Q: What is the target, and where does the binder sit?

A: The target is a STAS/SEC14 domain-containing protein from Hymenobacter. The binder, a nanobody, sits against strands near the target's N-terminus, along with neighboring loops and a helix. All structures and outcomes here are computed rather than measured.

Q: These are the sequences, numbered sequentially along each chain rather than by an antibody scheme.

Target: MPIALLSTSEVLDLYHDEENDWLYLDWKGALELANVQEDCQHILTYIGRLGTKKALNDNSHITKISWELVKWVADVYLPATARAGMACVAWVHSQALECRSDVELLLPVADSRPPLLSMFDDVAAAYAWLRSVRLPAAPARR

Starting binder: QVQLQESGGGLVQPGGSLRLSCAASGTTSESFLNGWYRQAPGKERELVASIFFNDRTAYAESVEGRFTISRDNVKNTLYLQMNSLKPEDTAMYYCRDSDTNSWGQGTQVTVSS

Structure prediction before any mutation:
């Protein structure tokens, strides 16, 4: 089954995994609030248009991430994804220890509020877990 | 540390073919050659083709059906077969290693009559 490239930028290659029906976010390089916000808006648009409820958020290729960005993701962006319909996110850690520590400190883990977020050290583990997650069927209109 | 060297670029007429190679050397146990990117004059670098850990592939819409990415893990080499080349494909082509966040120096592809 094909993987569709939805958009590309300096810091993000965004894909739709059509076989699994989820978004794959391949972040790369040094991330700052200023260079990420447009891509985050695109992601929100795609969540709404595609109706996907799962995402594989791959941070393993990030070399630097600012504290300001992580806080914005936690306080603003993740709640916005939930309002757009995102139910479940597999989060792959950056190999950079500083980035990993900030994420673990600021982001909720396996909590009651959507999206359900689980963290992994590698993409293959995240992929397997995300495939295993069963979500409620979309409600019938009536 | 991984070093990447692209090769195989050149001048070709429209409709022609080229095969790009990207060889990884150094600490290749930490290496994952993931994709080809290109940058035309006056434009931002764009993703052309990707290959994932499970060997699935993705292509930019502008090259789908004409380009094929492949990887030889024994030789630590990434390939891009480019067929039916168009003037719009003229660019510097770069390979990327995602696990080391490394880029090659690039190989020029020029498509003109």
């Amino acid at each position: 089954m094909p993987i569709a490239l939805l958009s590309t930028s300096e810091v993000l290659d965004l894909y739709h995994d059509e076989e699994n029906d989820w978004l794959y976010l391949d972040w790369k390089g040094a991330l700052e609030l200023a260079n990420v916000q447009e891509d985050c808006q695109h992601i929100l648009t795609y969540i709404g248009r595609l109706g996907t409820k799962k995402a594989l958020n791959d941070n393993s290729h990030i070399t630097k991430i600012s504290w300001e960005l992580v806080k914005w993701v936690a306080d603003v962006y993740l709640p916005a994804t939930a309002r757009a319909g995102m139910a479940c996110v597999a989060w792959v850690h950056s190999q950079a220890l500083e980035c990993r520590s900030d994420v673990e400190l600021l982001l909720p883990v396996a909590d009651s509020r959507p999206p359900l977020l689980s963290m992994f050290d590698d993409v293959a583990a995240a992929y397997a877990w995300l495939r295993s997650v069963r979500l409620p069927a979309a409600p019938a209109r009536r | 540390q991984v070093q990447l060297q692209e090769s195989g670029g050149g001048l070709v007429q429209p409709g022609g073919s080229l095969r790009l190679s990207c060889a990884a050397s150094g600490t290749t146990s930490e290496s994952f050659l993931n994709g080809w990117y290109r940058q035309a004059p006056g434009k931002e670098r764009e993703l052309v083709a990707s290959i994932f850990f499970n060997d699935r592939t993705a292509y930019a819409e502008s090259v789908e059906g004409r380009f094929t990415i492949s990887r030889d893990n024994v030789k630590n080499t990434l390939y891009l077969q480019m067929n039916s080349l168009k003037p719009e494909d003229t660019a510097m082509y770069y390979c990327r290693d995602s696990d080391t966040n490394s880029w090659g120096q690039g190989t020029q592809v020029t498509v003109s009559s």

What holds them together at the outset?

A: The binder's CDR2 residues Ser50, Phe52 and Ala58, with framework Leu47, gather around the target's Tyr15. Binder Tyr37 hydrogen-bonds to target Asp13, and binder Arg56 forms salt bridges with target Asp17 and Glu19. CDR3 reaches the loop bearing the target's His61.

Q: The first candidate changes the binder's phenylalanine 53 to tyrosine. What happens?

A: Phe53, in CDR2, rests against the target's Val123, Ala124 and Tyr127. Predicted affinity falls, so the starting design remains the running best. Tyr53 keeps no steady contact, and binder Arg56 loses a hydrogen bond to target Tyr127. The added hydroxyl may be hard to accommodate on this largely nonpolar patch.

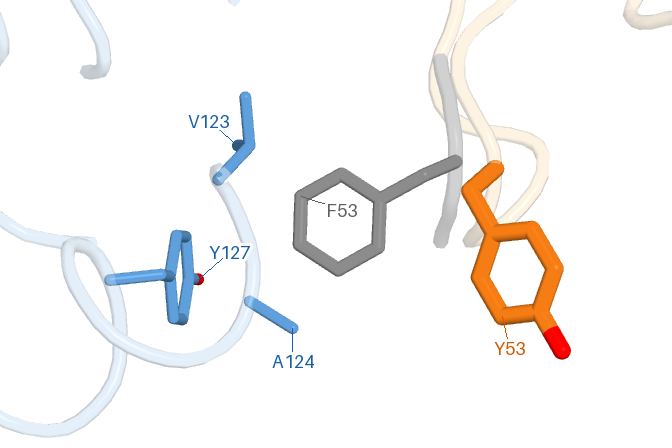
Phenylalanine 53 to tyrosine, with the old side chain in gray, the new in orange, and target Val123, Ala124 and Tyr127 in blue. Dashes in these pictures mark polar contacts in a single prediction; only those that persist from model to model count as bonds in the text.

Q: What about glutamate 30 to arginine?

A: Glu30, in CDR1, has no lasting contact with the target. Predicted affinity rises, and this candidate becomes the running best. Arg30 has no lasting contact either, but nearby Phe32 now settles against the target's Tyr24, Val123 and Tyr127, while binder Phe53 leaves target Val123 and Ala124. The benefit is probably indirect: the charge reversal may reposition CDR1 or suit a site rich in acidic residues.

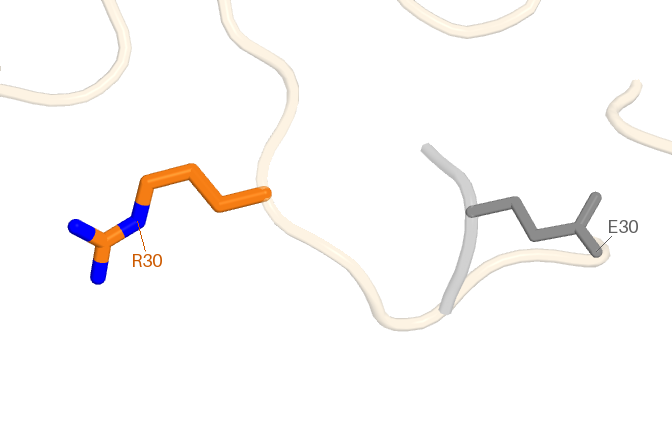
Glutamate 30 to arginine, with no target residue near enough to draw.

Q: With Arg30 in place, what comes of serine 31 to threonine plus asparagine 34 to leucine?

A: Neither original CDR1 residue steadily touches the target. The pair lowers predicted affinity and is dropped. The replacements find no steady partners, and the binder adopts a different pose. The contacts do not explain the loss.

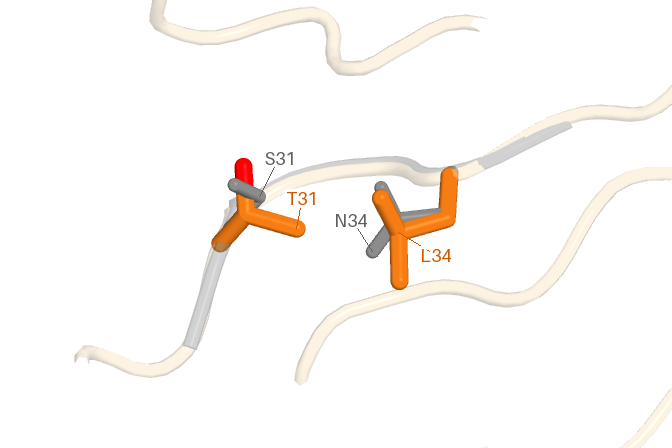
Serine 31 to threonine and asparagine 34 to leucine, with no target residue in drawing range.

Q: And phenylalanine 52 to tyrosine with threonine 57 to serine?

A: In CDR2, Phe52 lies against the target's Ile3, Tyr15 and Tyr24, while Thr57 only grazes that Ile3. Predicted affinity falls sharply, leaving the running best unchanged. No reliable pose emerges, so the new contacts are unknown. Burying a hydroxyl at position 52 could be costly, but the two mutations cannot be separated here.

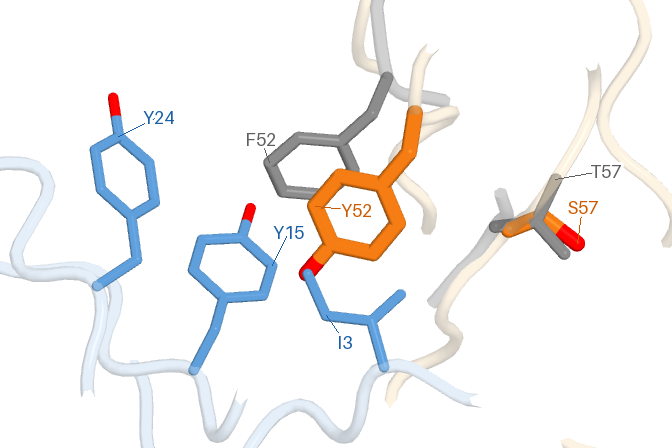
Phenylalanine 52 to tyrosine and threonine 57 to serine, overlaid on the earlier pose with target Ile3, Tyr15 and Tyr24.

Q: How does alanine 58 to leucine fare?

A: Ala58, in CDR2, tucks against the target's Ile3 and Tyr15. There is a fall in predicted affinity, so alanine stays. The binder docks differently, with Leu58 meeting the target's Leu97 and Ser101. The original space probably fits a methyl group but not a larger, branched side chain.

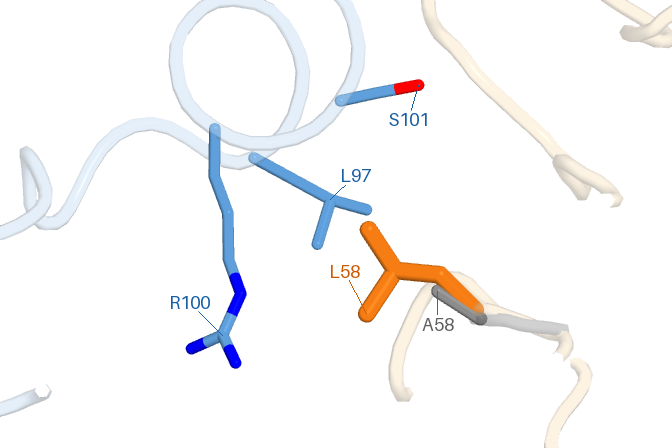
Alanine 58 to leucine, with target Leu97, Arg100 and Ser101.

Q: Suppose alanine 58 to leucine comes with phenylalanine 32 to methionine?

A: Ala58 has the same partners as before, and Phe32 spans the target's Tyr24, Val123 and Tyr127. Predicted affinity falls steeply, and neither mutation is kept. The pose again differs: Leu58 meets target Leu97 and Arg100, and Met32 only brushes target Leu105. Since this fall exceeds that with Leu58 alone, losing the ring likely adds its own cost.

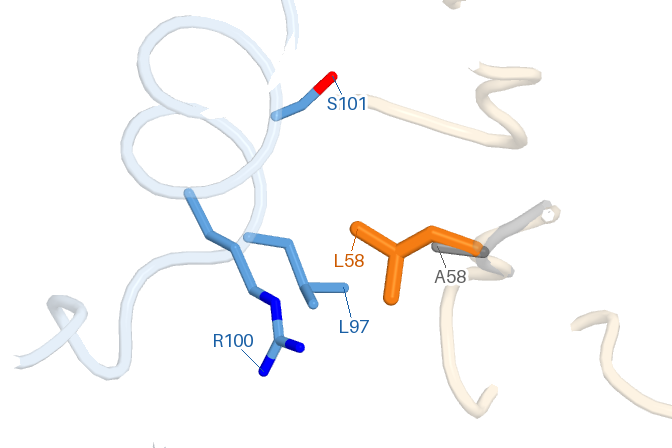
Alanine 58 to leucine in the paired candidate, with target Leu97, Arg100 and Ser101.

Q: What does leucine 33 to alanine do?

A: Leu33, in CDR1, lightly touches the target's Tyr15, Tyr24 and Asp26. The mutation brings a large fall in predicted affinity and is discarded. Ala33 has no steady contact, and binder Asn101 loses a hydrogen bond to the backbone of target His61. Leucine's bulk may support the binding loops, a role its light contacts would understate.

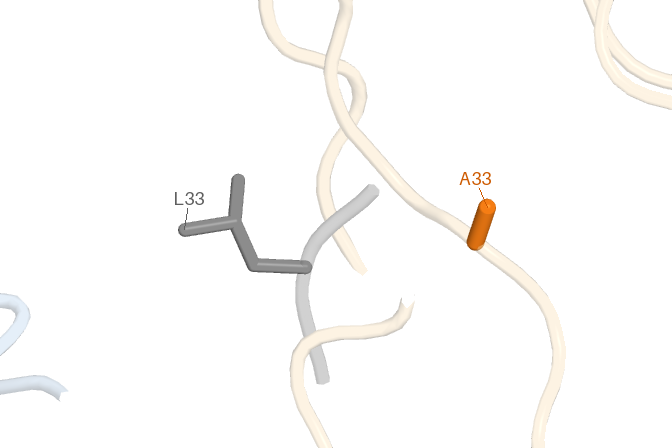
Leucine 33 to alanine, with no target residue close enough to show.

Q: What about asparagine 54 to aspartate together with serine 98 to histidine?

A: Asn54, in CDR2, skims the target's Tyr127, and Ser98, in CDR3, makes a backbone hydrogen bond to the target's His61. Predicted affinity rises, so both mutations join Arg30 in the running best.

His98 keeps that backbone bond, hydrogen-bonds to target Tyr24 and Asp58, and presses against target His61 and Val123. Binder Leu33 closes onto target Tyr15, though binder Arg96 and Asn101 lose hydrogen bonds to target His61. Asp54 lands near the target's Glu19, where like charges could repel. Histidine, whose ring can both pack and hydrogen-bond, seems the likelier source of the gain, but its effect is not isolated.

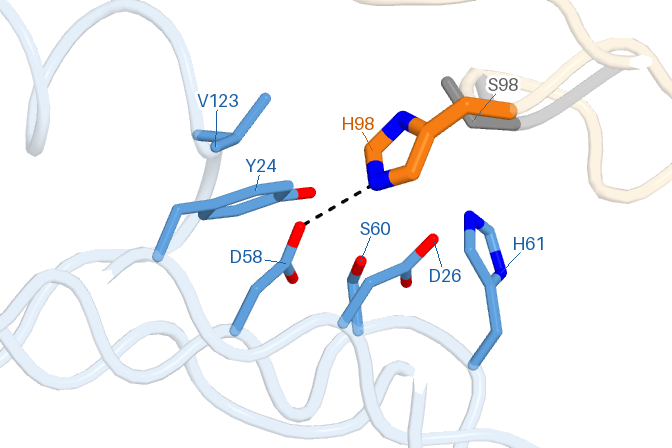
Serine 98 to histidine, with target Tyr24, Asp26, Asp58, Ser60, His61 and Val123.

Q: How about phenylalanine 32 to serine with phenylalanine 52 to tryptophan?

A: Phe32 covers target Tyr24, Val123 and Tyr127, and Phe52 covers target Ile3, Tyr15 and Tyr24. Predicted affinity falls far below the running best, so both stay. Trp52 retains the same partners, but Ser32 holds none. Binder Phe53 and His98 also lose their contacts with the target's helix. This suggests that serine leaves the helix patch uncovered, although tryptophan's bulk may contribute.

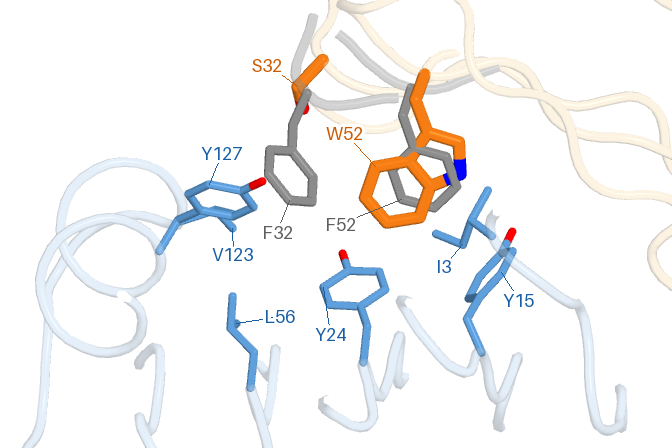
Phenylalanine 52 to tryptophan and phenylalanine 32 to serine, with target Ile3, Tyr15, Tyr24, Leu56, Val123 and Tyr127.

Q: And threonine 100 to serine?

A: Thr100, in CDR3, just reaches the target's His61. Predicted affinity is about the same, and threonine is retained. Ser100 makes no steady contact, so the missing methyl group probably does little at this edge of the interface.

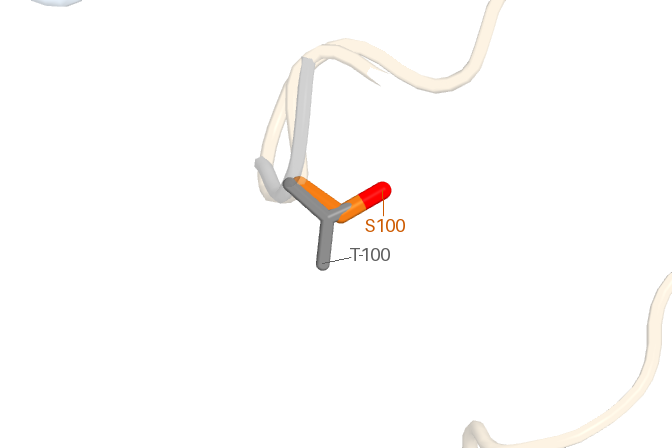
Threonine 100 to serine, with no target residue near enough to draw.

Q: What follows from phenylalanine 32 to tyrosine plus leucine 33 to proline?

A: Phe32 sits on target Tyr24, Val123 and Tyr127, and Leu33 now leans on target Tyr15. A steep fall in predicted affinity rules the pair out. Neither new residue holds a contact, and binder His98 parts from target Val123. Proline may distort CDR1, the hydroxyl may suit the patch poorly, or both.

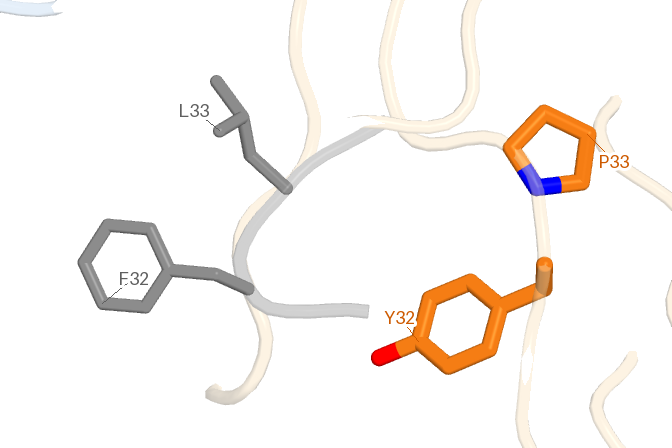
Phenylalanine 32 to tyrosine and leucine 33 to proline, with no target residue in drawing range.

Q: What of tyrosine 59 to arginine with asparagine 101 to aspartate?

A: Tyr59, in CDR2, grazes the target's Leu5, and Asn101, in CDR3, rests on the target's His61. Predicted affinity holds roughly level, and the running best stands. Each replacement keeps its predecessor's contact. Neither new charge forms a salt bridge with the target, which may be why little changes.

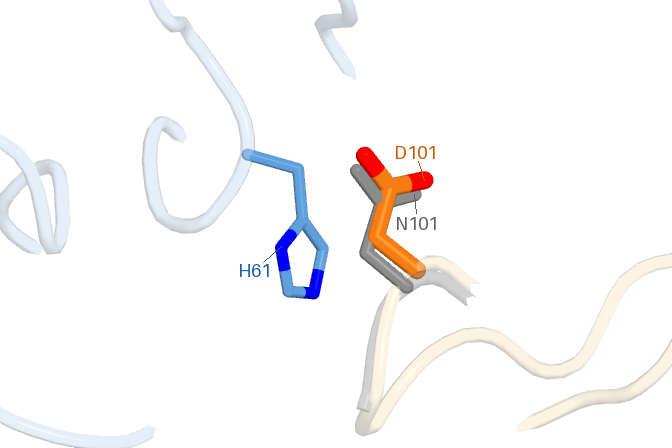
Asparagine 101 to aspartate, with target His61.

Q: How does phenylalanine 52 to isoleucine fare alongside asparagine 101 to phenylalanine?

A: Phe52 contacts target Ile3, Tyr15 and Tyr24, and Asn101 contacts target His61. Predicted affinity falls heavily, and neither mutation carries forward. Ile52 keeps the same partners, while Phe101 moves to target Lys28 and Gly29. The pose shifts, and although binder Leu47 and Phe53 gain contacts, Phe32 comes off its whole patch. That loss plausibly drives the fall, and either mutation could cause it.

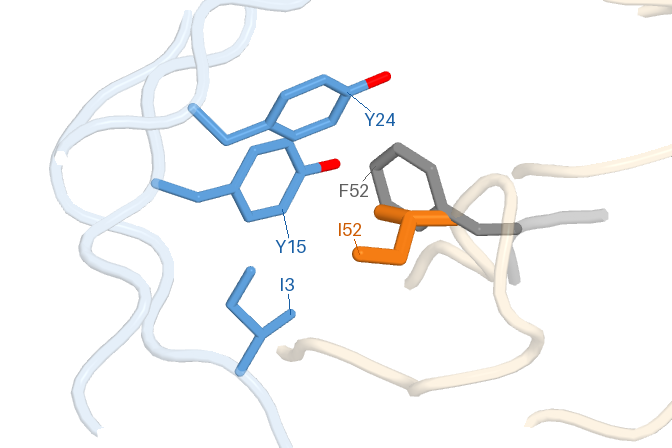
Phenylalanine 52 to isoleucine, with target Ile3, Tyr15 and Tyr24.

Q: And threonine 57 to valine?

A: Thr57 has only glancing contact with the target's Ile3. Predicted affinity is essentially unchanged, so threonine stays. The similarly shaped valine touches that residue just as lightly, suggesting that the hydroxyl matters little.

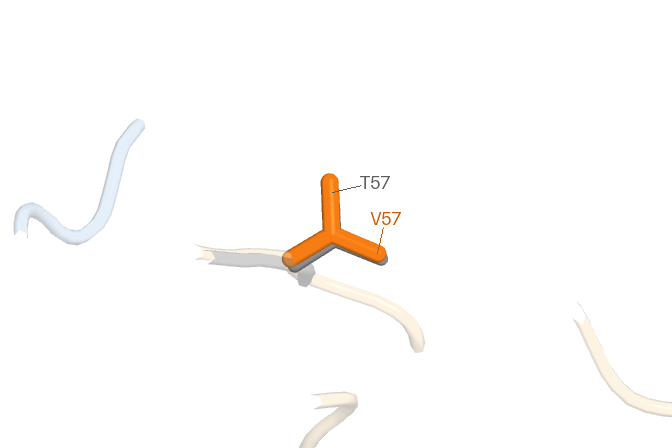
Threonine 57 to valine, with no target residue close enough to show.

Q: What happens with phenylalanine 32 to lysine?

A: Phe32 bridges Tyr24 on a target strand and Val123 and Tyr127 on the target's helix. Predicted affinity falls sharply, and phenylalanine is kept. Lys32 finds no steady partner. Binder Phe53 regains target Val123 and Ala124, but binder Leu33 leaves target Tyr15, and binder His98 loses its hydrogen bond to target Tyr24. This single mutation is the clearest sign that a flexible, charged side chain cannot replace the ring here.

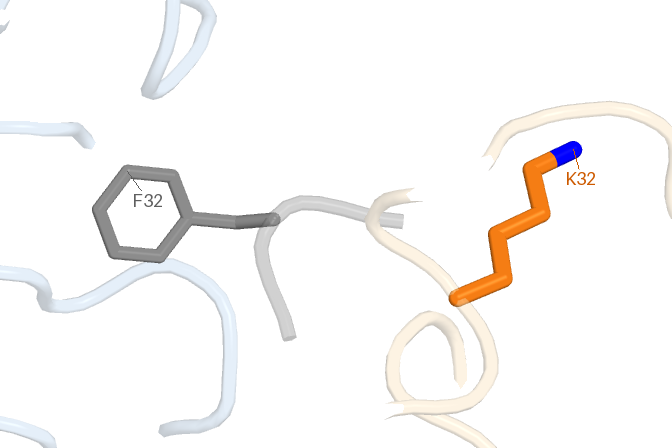
Phenylalanine 32 to lysine, with no target residue near enough to draw.

Q: Which design comes out best overall?

A: It combines glutamate 30 to arginine, asparagine 54 to aspartate and serine 98 to histidine. Its predicted affinity is far above the starting design's, and its interface is modelled with confidence.

Final binder: QVQLQESGGGLVQPGGSLRLSCAASGTTSRSFLNGWYRQAPGKERELVASIFFDDRTAYAESVEGRFTISRDNVKNTLYLQMNSLKPEDTAMYYCRDHDTNSWGQGTQVTVSS

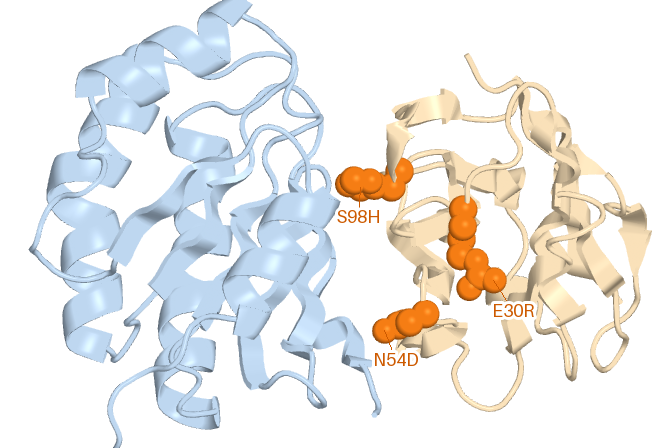
The whole final complex, with the target in pale blue, the binder in pale orange and the side chains that differ from the start as orange spheres.

Q: So what does this target want from a binder?

A: The predictions favor a nonpolar core. Binder Phe52 covers target Ile3, Tyr15 and Tyr24, binder Phe32 links that Tyr24 to the helix, and binder Phe53 meets target Tyr127. Beside these rings, the binder does best with leucine's bulk at 33 and a small alanine at 58.

Around the core, the favored design has His98 hydrogen-bonding to target Tyr24 and Asp58, and Arg30 apparently helping indirectly. Its Tyr37, Arg56 and Arg96 pair with target Asp13, Asp17 and Asp26, respectively, and its Leu47 and Ser50 flank target Tyr15, though no candidate tests these positions. Asp54 has no demonstrated benefit of its own.

The predictions argue against adding a hydroxyl at binder position 53, shrinking 33, enlarging 58 or replacing Phe32. Replacing Phe52 also looks risky, although it only ever changes alongside another residue. Conservative swaps at the rim, such as valine at 57 or serine at 100, leave predicted affinity about where it is.